# Mutating a minibinder against an ArsR family regulator

The surface this binder covered was a mostly helical patch on an ArsR family transcriptional regulator from Propionibacteriales. It combined a loop threonine with a helix bearing proline, threonines, histidines and basic residues. Every structure and binding effect described here was computed, not measured.

Target sequence: MPKPLPVIELAPAGGACCAPLADAPLTAEQAEELAVRLKAIADPTRLRLLSLMLASPGMQACTCDLTEPLGLTQPTITHHLRKLAAAGLVVPERRVGNFTYYRVVSDALTGLAGIFAPVTAT

Starting binder: PHYVPKADQRLFVALAQEGVDLEMDDDAYDELLKQGERAKRNGDPALMATALRRMKIILARKRNQ

A model of the two together, with the target as the first chain:
């Protein structure tokens, strides 16, 4: 560990995990990391959260603004946002009172989208 | 009309908040949150009572870790 390289998901290198699957067989570690991210989005509520946030200015939303469109309680929304955050797909940006604004980590989503790309893209 | 007692709705919100505070990430807990939200939305008091009981159990287990 001689160099101070970014090894924390705070780094905006989410796309670094996510070469196309067709490029090479995944290592076990790569497969586990990818599966964590895929499991985080494989949920109807979390997909709806991401969809609303991506459509919002700055790709962010306050927990307070998500309750009505989703028909969910605020702690349920916070629970789902924390699961997305643990997978590196959103980050808490700022707080206003008891409400937290989360922002989508767009590089992480772009990286996931690319895993299904053909290796010899035309 | 609300078929789920108001006290049970308030308890559901409180238990869901406790899950946030405990950083619950269990898939079984996810299903219980979905059950409680569905029971609240659809006015199903029996489903709500079941979800609350099971949430209490899983949260108590987490609290003891």
């Amino acid at each position: 560990m001689p160099k101070p390289l970014p090894v924390i998901e705070l780094a905006p290198a989410g796309g670094a995990c996510c070469a196309p699957l067709a490029d090479a067989p995944l290592t076990a570690e790569q497969a586990e990391e990818l599966a964590v991210r895929l499991k985080a989005i494989a949920d109807p509520t979390r997909l709806r959260l991401l969809s609303l946030m991506l459509a919002s200015p700055g790709m962010q939303a306050c927990t307070c603004d998500l309750t009505e469109p989703l028909g969910l309680t605020q702690p349920t929304i916070t629970h789902h946002l924390r699961k997305l955050a643990a997978a590196g797909l959103v980050v808490p940006e700022r707080r206003v009172g008891n409400f937290t604004y989360y922002r989508v980590v767009s590089d992480a989503l772009t990286g996931l989208a690319g895993i299904f790309a053909p290796v010899t893209a035309t | 009309p609300h078929y789920v007692p108001k006290a049970d709705q308030r308890l559901f919100v409180a238990l869901a908040q406790e899950g946030v505070d405990l950083e619950m990430d269990d898939d079984a807990y996810d299903e219980l949150l979905k059950q409680g939200e569905r029971a609240k939305r659809n006015g199903d008091p029996a489903l709500m009572a079941t979800a609350l009981r099971r949430m209490k159990i899983i949260l108590a287990r987490k609290r003891n870790q």

The 65-residue minibinder met this patch with its first two helices and the loop between them. Each step mutated the running best, initially the starting design, and mutations were carried forward only if the variant beat it.

## Step 1: valine 13 to alanine, glutamate 37 to arginine

Binder Val13 rested against target Thr73, while Glu37 touched Leu72 and hydrogen-bonded to Thr73 and Thr76. The pair was evaluated for its effect on binding, and the prediction was strongly unfavorable. No reliable pose emerged. Arginine cannot accept hydrogen bonds as a carboxylate does, though either mutation could have been responsible.

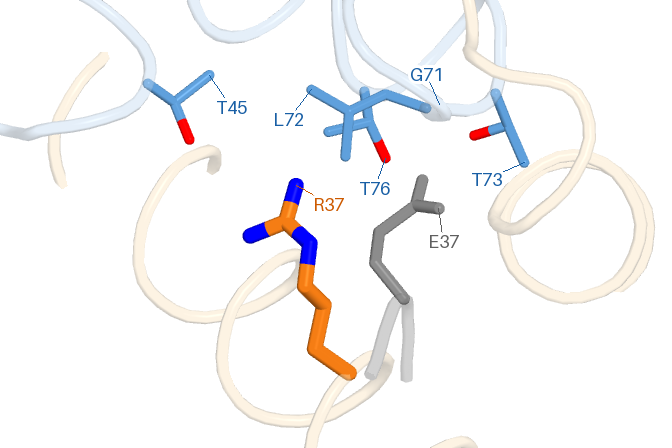
Glutamate 37 to arginine, overlaid on the earlier pose near Leu72, Thr73 and Thr76, with the old side chain gray, the new one orange and target residues blue. Only one of the repeated predictions is pictured each time, with dashes for its possible hydrogen bonds; the text goes by what most predictions agree on, which may be fewer bonds.

## Step 2: phenylalanine 12 to leucine, tyrosine 29 to asparagine

Phe12 lay against target Thr73, and Tyr29 against target His79. Once both were replaced, the binder was predicted to grip far more loosely than the running best. Its placement became uncertain. Losing two aromatic rings plausibly removed packing surface, but their shares could not be separated.

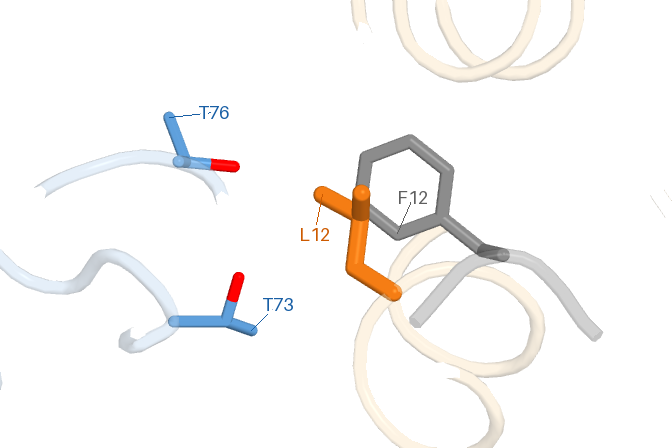
Phenylalanine 12 to leucine, with target Thr73 and Thr76.

## Step 3: valine 20 to histidine

Val20 nestled against target Pro75, Thr78 and His79, with its backbone hydrogen-bonded to Arg82. Following the mutation, predicted binding was much weaker. The variant had no dependable docking position, perhaps because a larger, polar ring did not fit this snug spot.

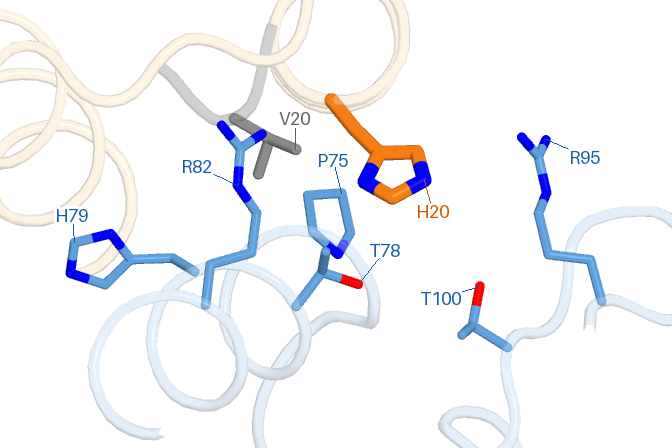
Valine 20 to histidine, with target Pro75, Thr78, His79 and Arg82.

## Step 4: leucine 33 to proline

Leu33, in the binder's second helix, leaned on target His79. The computed verdict on proline was strongly unfavorable. The complex could not be modelled with confidence. Proline lacks leucine's reach and a backbone NH, so it probably disturbed both the contact and the helix.

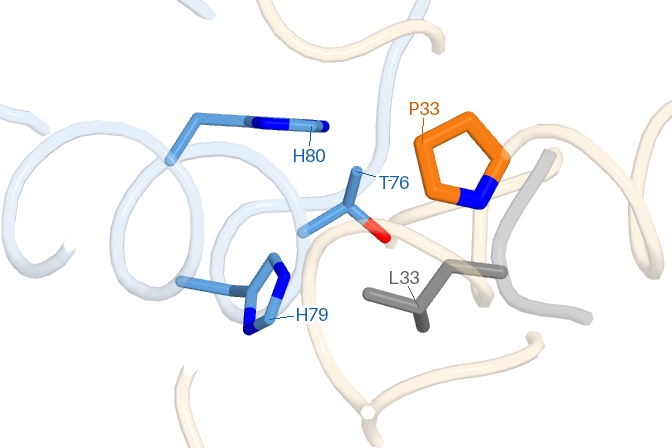
Leucine 33 to proline, overlaid on the earlier pose near target Thr76, His79 and His80.

## Step 5: glutamate 37 to lysine

Glu37 hydrogen-bonded to target Thr76 and to both the side chain and backbone of Thr73. With lysine in place, the expected grip was far looser than that of the running best. No trustworthy pose remained. This mutation came alone, suggesting that the threonine site needed an acceptor, which lysine's amine could not supply.

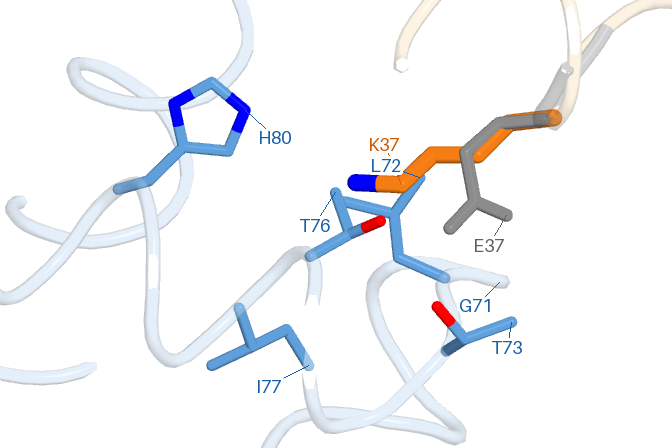
Glutamate 37 to lysine, overlaid on the earlier pose near target Leu72, Thr73 and Thr76.

## Step 6: aspartate 25 to isoleucine

Asp25, in the binder's loop, made a backbone hydrogen bond to target Lys83. After the swap, the binder was predicted to bind much more weakly. Its pose was unresolved. Isoleucine retains the backbone groups, so the cause may have been an altered loop shape or the loss of negative charge near Lys83.

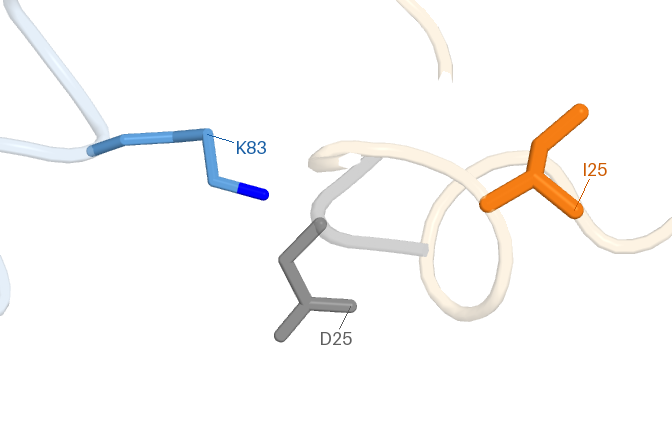
Aspartate 25 to isoleucine, overlaid on the earlier pose beside target Lys83.

## Step 7: valine 13 to serine, aspartate 30 to alanine

Val13 touched target Thr73. Asp30 formed salt bridges with target Arg46 and Lys83 and a hydrogen bond with His79, while sitting near the like-charged Asp43. The predicted effect on binding was very unfavorable, and the binder could not be placed reliably. Alanine cannot make those polar links, although Ser13 may also have contributed.

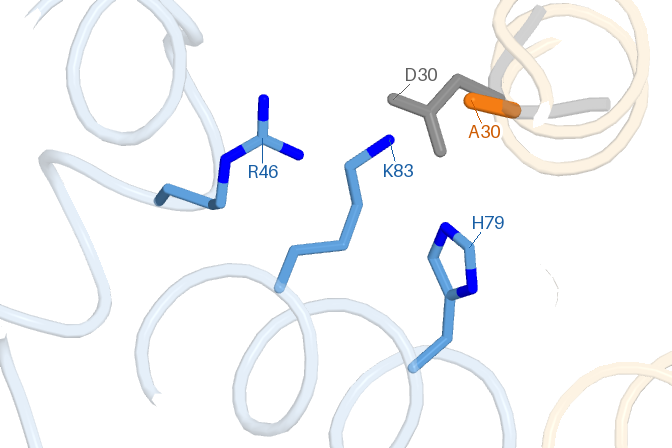
Aspartate 30 to alanine, overlaid on the earlier pose near target Arg46, His79 and Lys83.

## Step 8: phenylalanine 12 to tryptophan, aspartate 30 to asparagine

Phe12 contacted target Thr73, and Asp30 paired with Arg46 and Lys83. Once these mutations were made, the modelled hold was far looser than that of the running best. No convincing complex formed. Asparagine keeps aspartate's size without its charge, hinting that the charge mattered, but tryptophan's bulk was another possible cause.

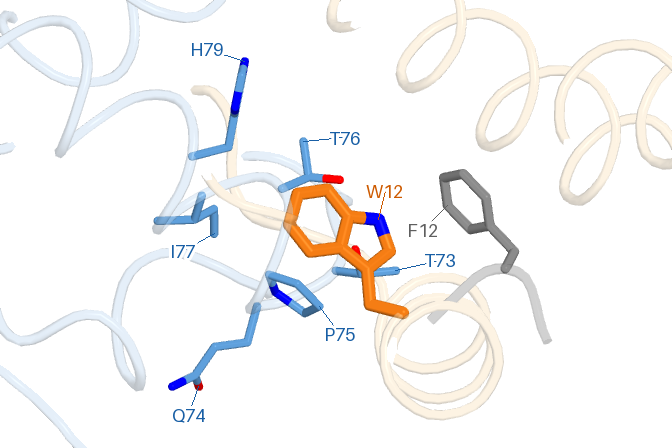
Phenylalanine 12 to tryptophan, overlaid on the earlier pose near target Thr73, Pro75 and Thr76.

## Step 9: glutamate 23 to asparagine

Loop residue Glu23 only grazed target Arg82. Following the mutation, predicted binding was about as strong as before. Asn23 brushed the same arginine, so the charge apparently contributed little. The mutation was not kept.

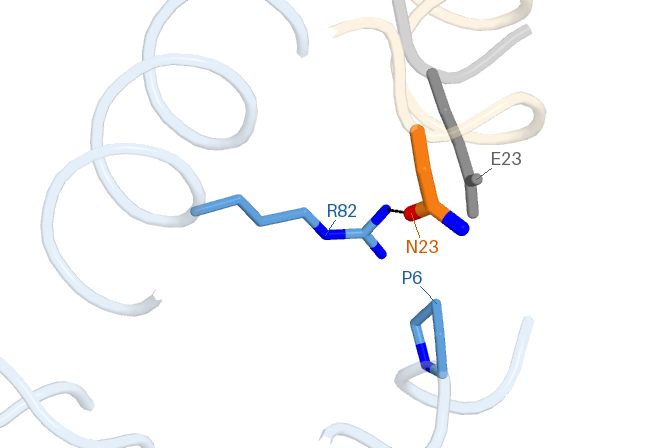
Glutamate 23 to asparagine, with target Pro6 and Arg82.

## Step 10: tyrosine 29 to arginine

Tyr29 rested against target His79. Arginine was evaluated in its place, and the computed call was unfavorable. The pose became uncertain. A flexible cation was probably a poor substitute for a ring on this already basic part of the target.

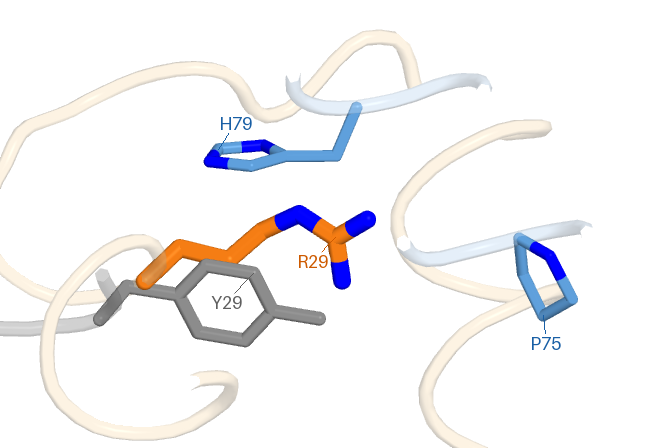
Tyrosine 29 to arginine, with target Pro75 and His79.

## Step 11: aspartate 25 to tyrosine

Asp25 reached target Lys83 through its backbone. With tyrosine there, the binder was expected to grip far more loosely than the running best. It found no reliable position. Like isoleucine, tyrosine is bulkier and uncharged, so the loop seemed to need aspartate's compactness, its charge or both.

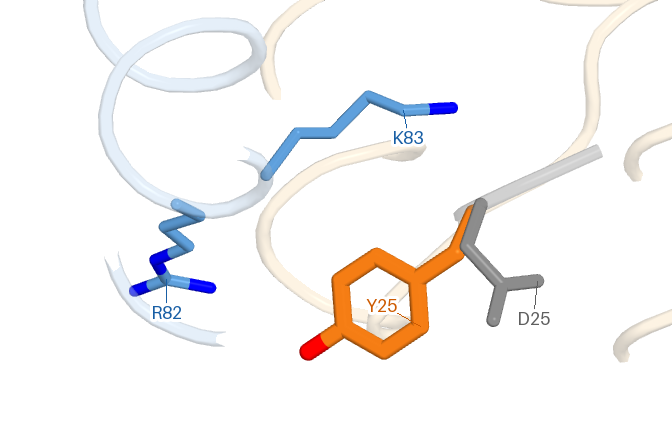
Aspartate 25 to tyrosine, overlaid on the earlier pose near target Arg82 and Lys83.

## Step 12: leucine 33 to glycine

Leu33 supplied a nonpolar contact with target His79. Following the change to glycine, the binder was predicted to bind more weakly. Its placement was unclear. Removing the side chain likely left a gap and made the helix more flexible.

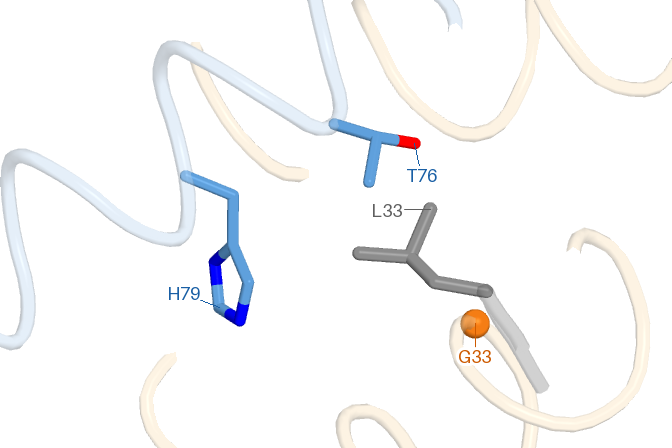
Leucine 33 to glycine, with target Thr76 and His79.

## Step 13: valine 20 to alanine

Val20 touched target Pro75, Thr78 and His79. The predicted effect of alanine was neutral. Ala20 lost Pro75 but kept the others and the backbone bond to Arg82. Binder Asp21 gained a salt bridge with Arg82, and binder Arg41 a hydrogen bond to the target's Gly71 backbone, possibly compensating. The site seemed to tolerate shrinkage better than histidine's bulk, but valine stayed.

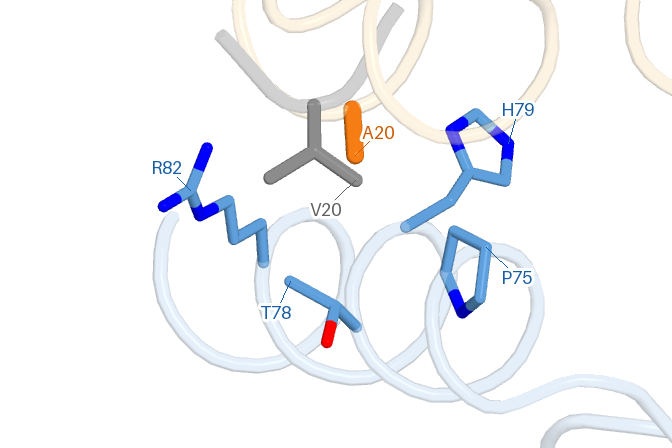
Valine 20 to alanine, with target Pro75, Thr78, His79 and Arg82.

## Step 14: glutamate 31 to aspartate, arginine 38 to glutamine

Neither Glu31 nor Arg38, both in the second helix, had a steady target contact. Once both were mutated, the binder was predicted to grip more tightly than the running best, and this variant took its place. Neither new residue engaged the target steadily, and binder Lys34 lost its salt bridge with target Asp43. The contacts did not explain the gain, and neither mutation could be credited alone.

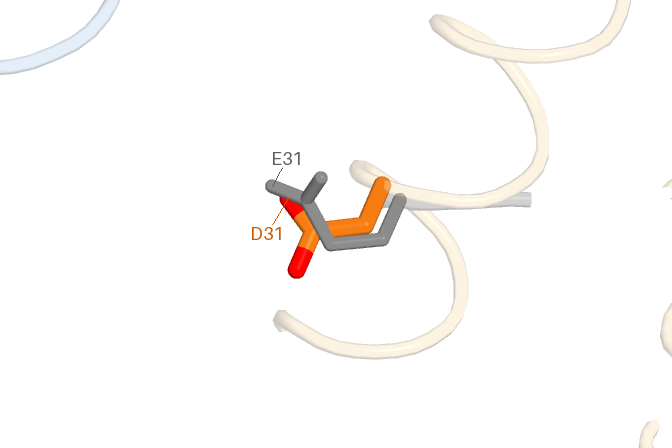
Glutamate 31 to aspartate, with no target residue close enough to be drawn.

## Step 15: methionine 24 to serine, lysine 34 to leucine

Met24 made a backbone hydrogen bond to target His79, while Lys34 now had no steady partner. Following these mutations, computed binding was much weaker. Ser24 only skimmed His79, and Leu34 lightly brushed target Pro44 and Thr45. The lost hydrogen bond may have mattered, but leucine could not be ruled out.

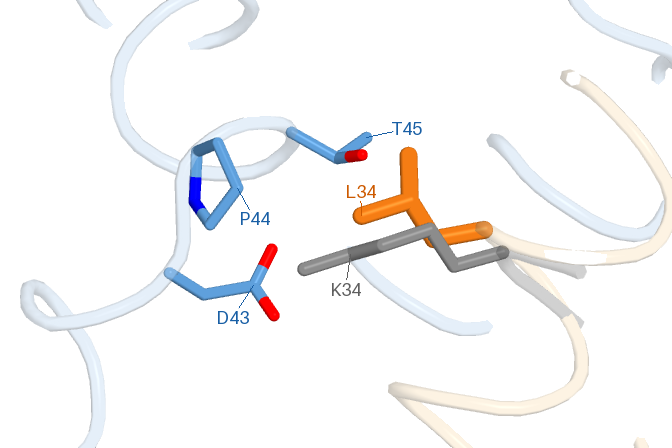
Lysine 34 to leucine, with target Asp43, Pro44 and Thr45.

## Step 16: lysine 34 to alanine

Lys34 still lacked a lasting target contact. Alanine was assessed here, and the prediction was favorable, making this the running best. Ala34 made no steady contact either, so any explanation is tentative. Alanine favors helices and may have steadied the one carrying Asp30 and Glu37.

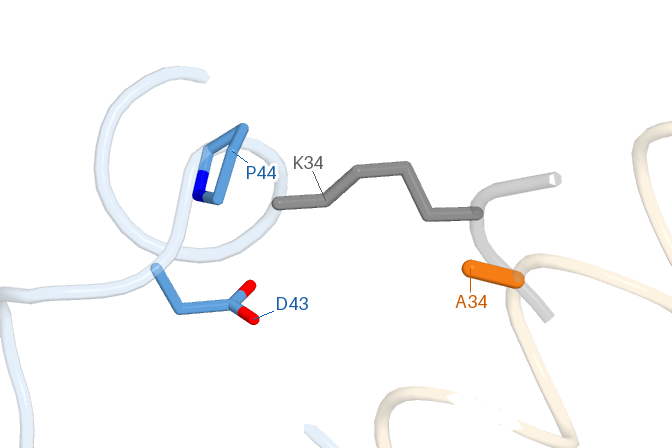
Lysine 34 to alanine, with target Asp43 and Pro44.

## Step 17: leucine 33 to tyrosine

Leu33 again lay against target His79. With tyrosine installed, the predicted grip was far looser than that of the running best. Tyr33 reached both Thr76 and His79, and binder Val13 and Gln17 picked up Thr73 and Pro75, respectively. However, binder Asp27 lost a salt bridge with Lys83, and Asp30 moved away from Asp43 and lost its bridge with Arg46. The larger ring probably shifted the helix, trading charge pairs for less useful packing.

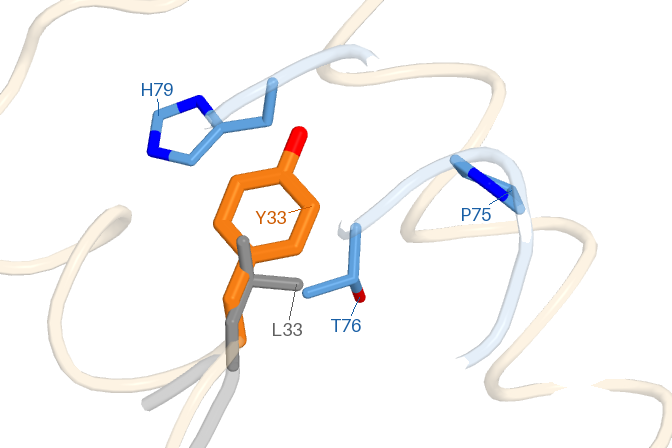
Leucine 33 to tyrosine, with target Pro75, Thr76 and His79.

## Step 18: leucine 11 to glutamate, aspartate 21 to asparagine

Leu11 and Asp21, in the first helix, had no steady target contacts in the running best. After both mutations, modelled binding was about as strong as before. The replacements also lacked steady partners, which probably explains the indifference. Neither was kept.

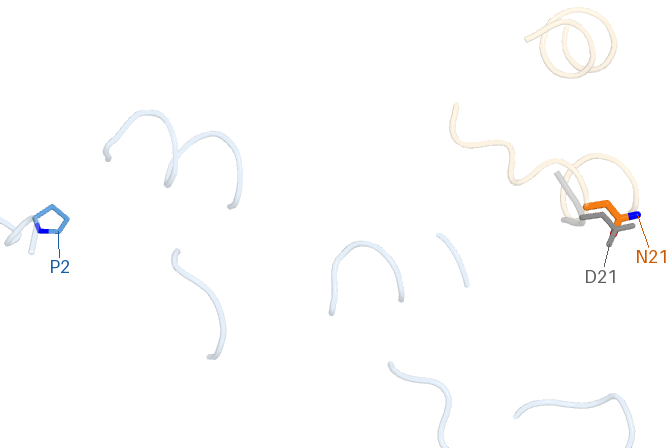
Aspartate 21 to asparagine, with target Pro2.

## The final design

The best design came from step 16 and carried glutamate 31 to aspartate, lysine 34 to alanine and arginine 38 to glutamine. It was predicted to bind far better than the start, with a confidently modelled interface.

Final binder: PHYVPKADQRLFVALAQEGVDLEMDDDAYDDLLAQGEQAKRNGDPALMATALRRMKIILARKRNQ

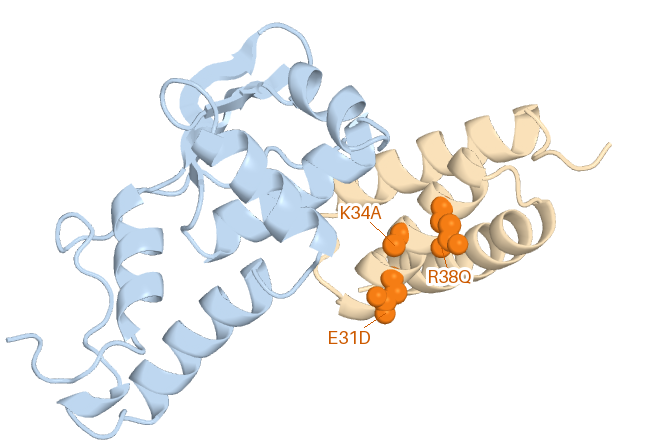
The final complex, with the target pale blue, the binder pale orange and side chains that differ from the start as orange spheres.

## What this target wants from a binder

The predictions favored acidic side chains at two sites: binder Glu37 against target Thr73 and Thr76, and binder Asp30 against Arg46, His79 and Lys83. The case for Asp30 was less direct, since it was only mutated in pairs. Asp27 added a salt bridge to Lys83, and Asp25 appeared to suit the loop whose backbone bonded to that lysine.

Around target His79, the predictions favored well-fitted packing: a small nonpolar residue at binder position 20, tyrosine at 29 and leucine at 33. Binder Val13 and Ala16 covered Pro75, and Lys40 lay against Thr73.

They argued against positive charge at 29 or 37, bulky uncharged residues at 25, histidine at 20, and proline, glycine or tyrosine at 33. The predicted gains came from second-helix positions without steady target contacts, with Asp31 and Gln38 together and then Ala34, while the core interface residues stayed intact.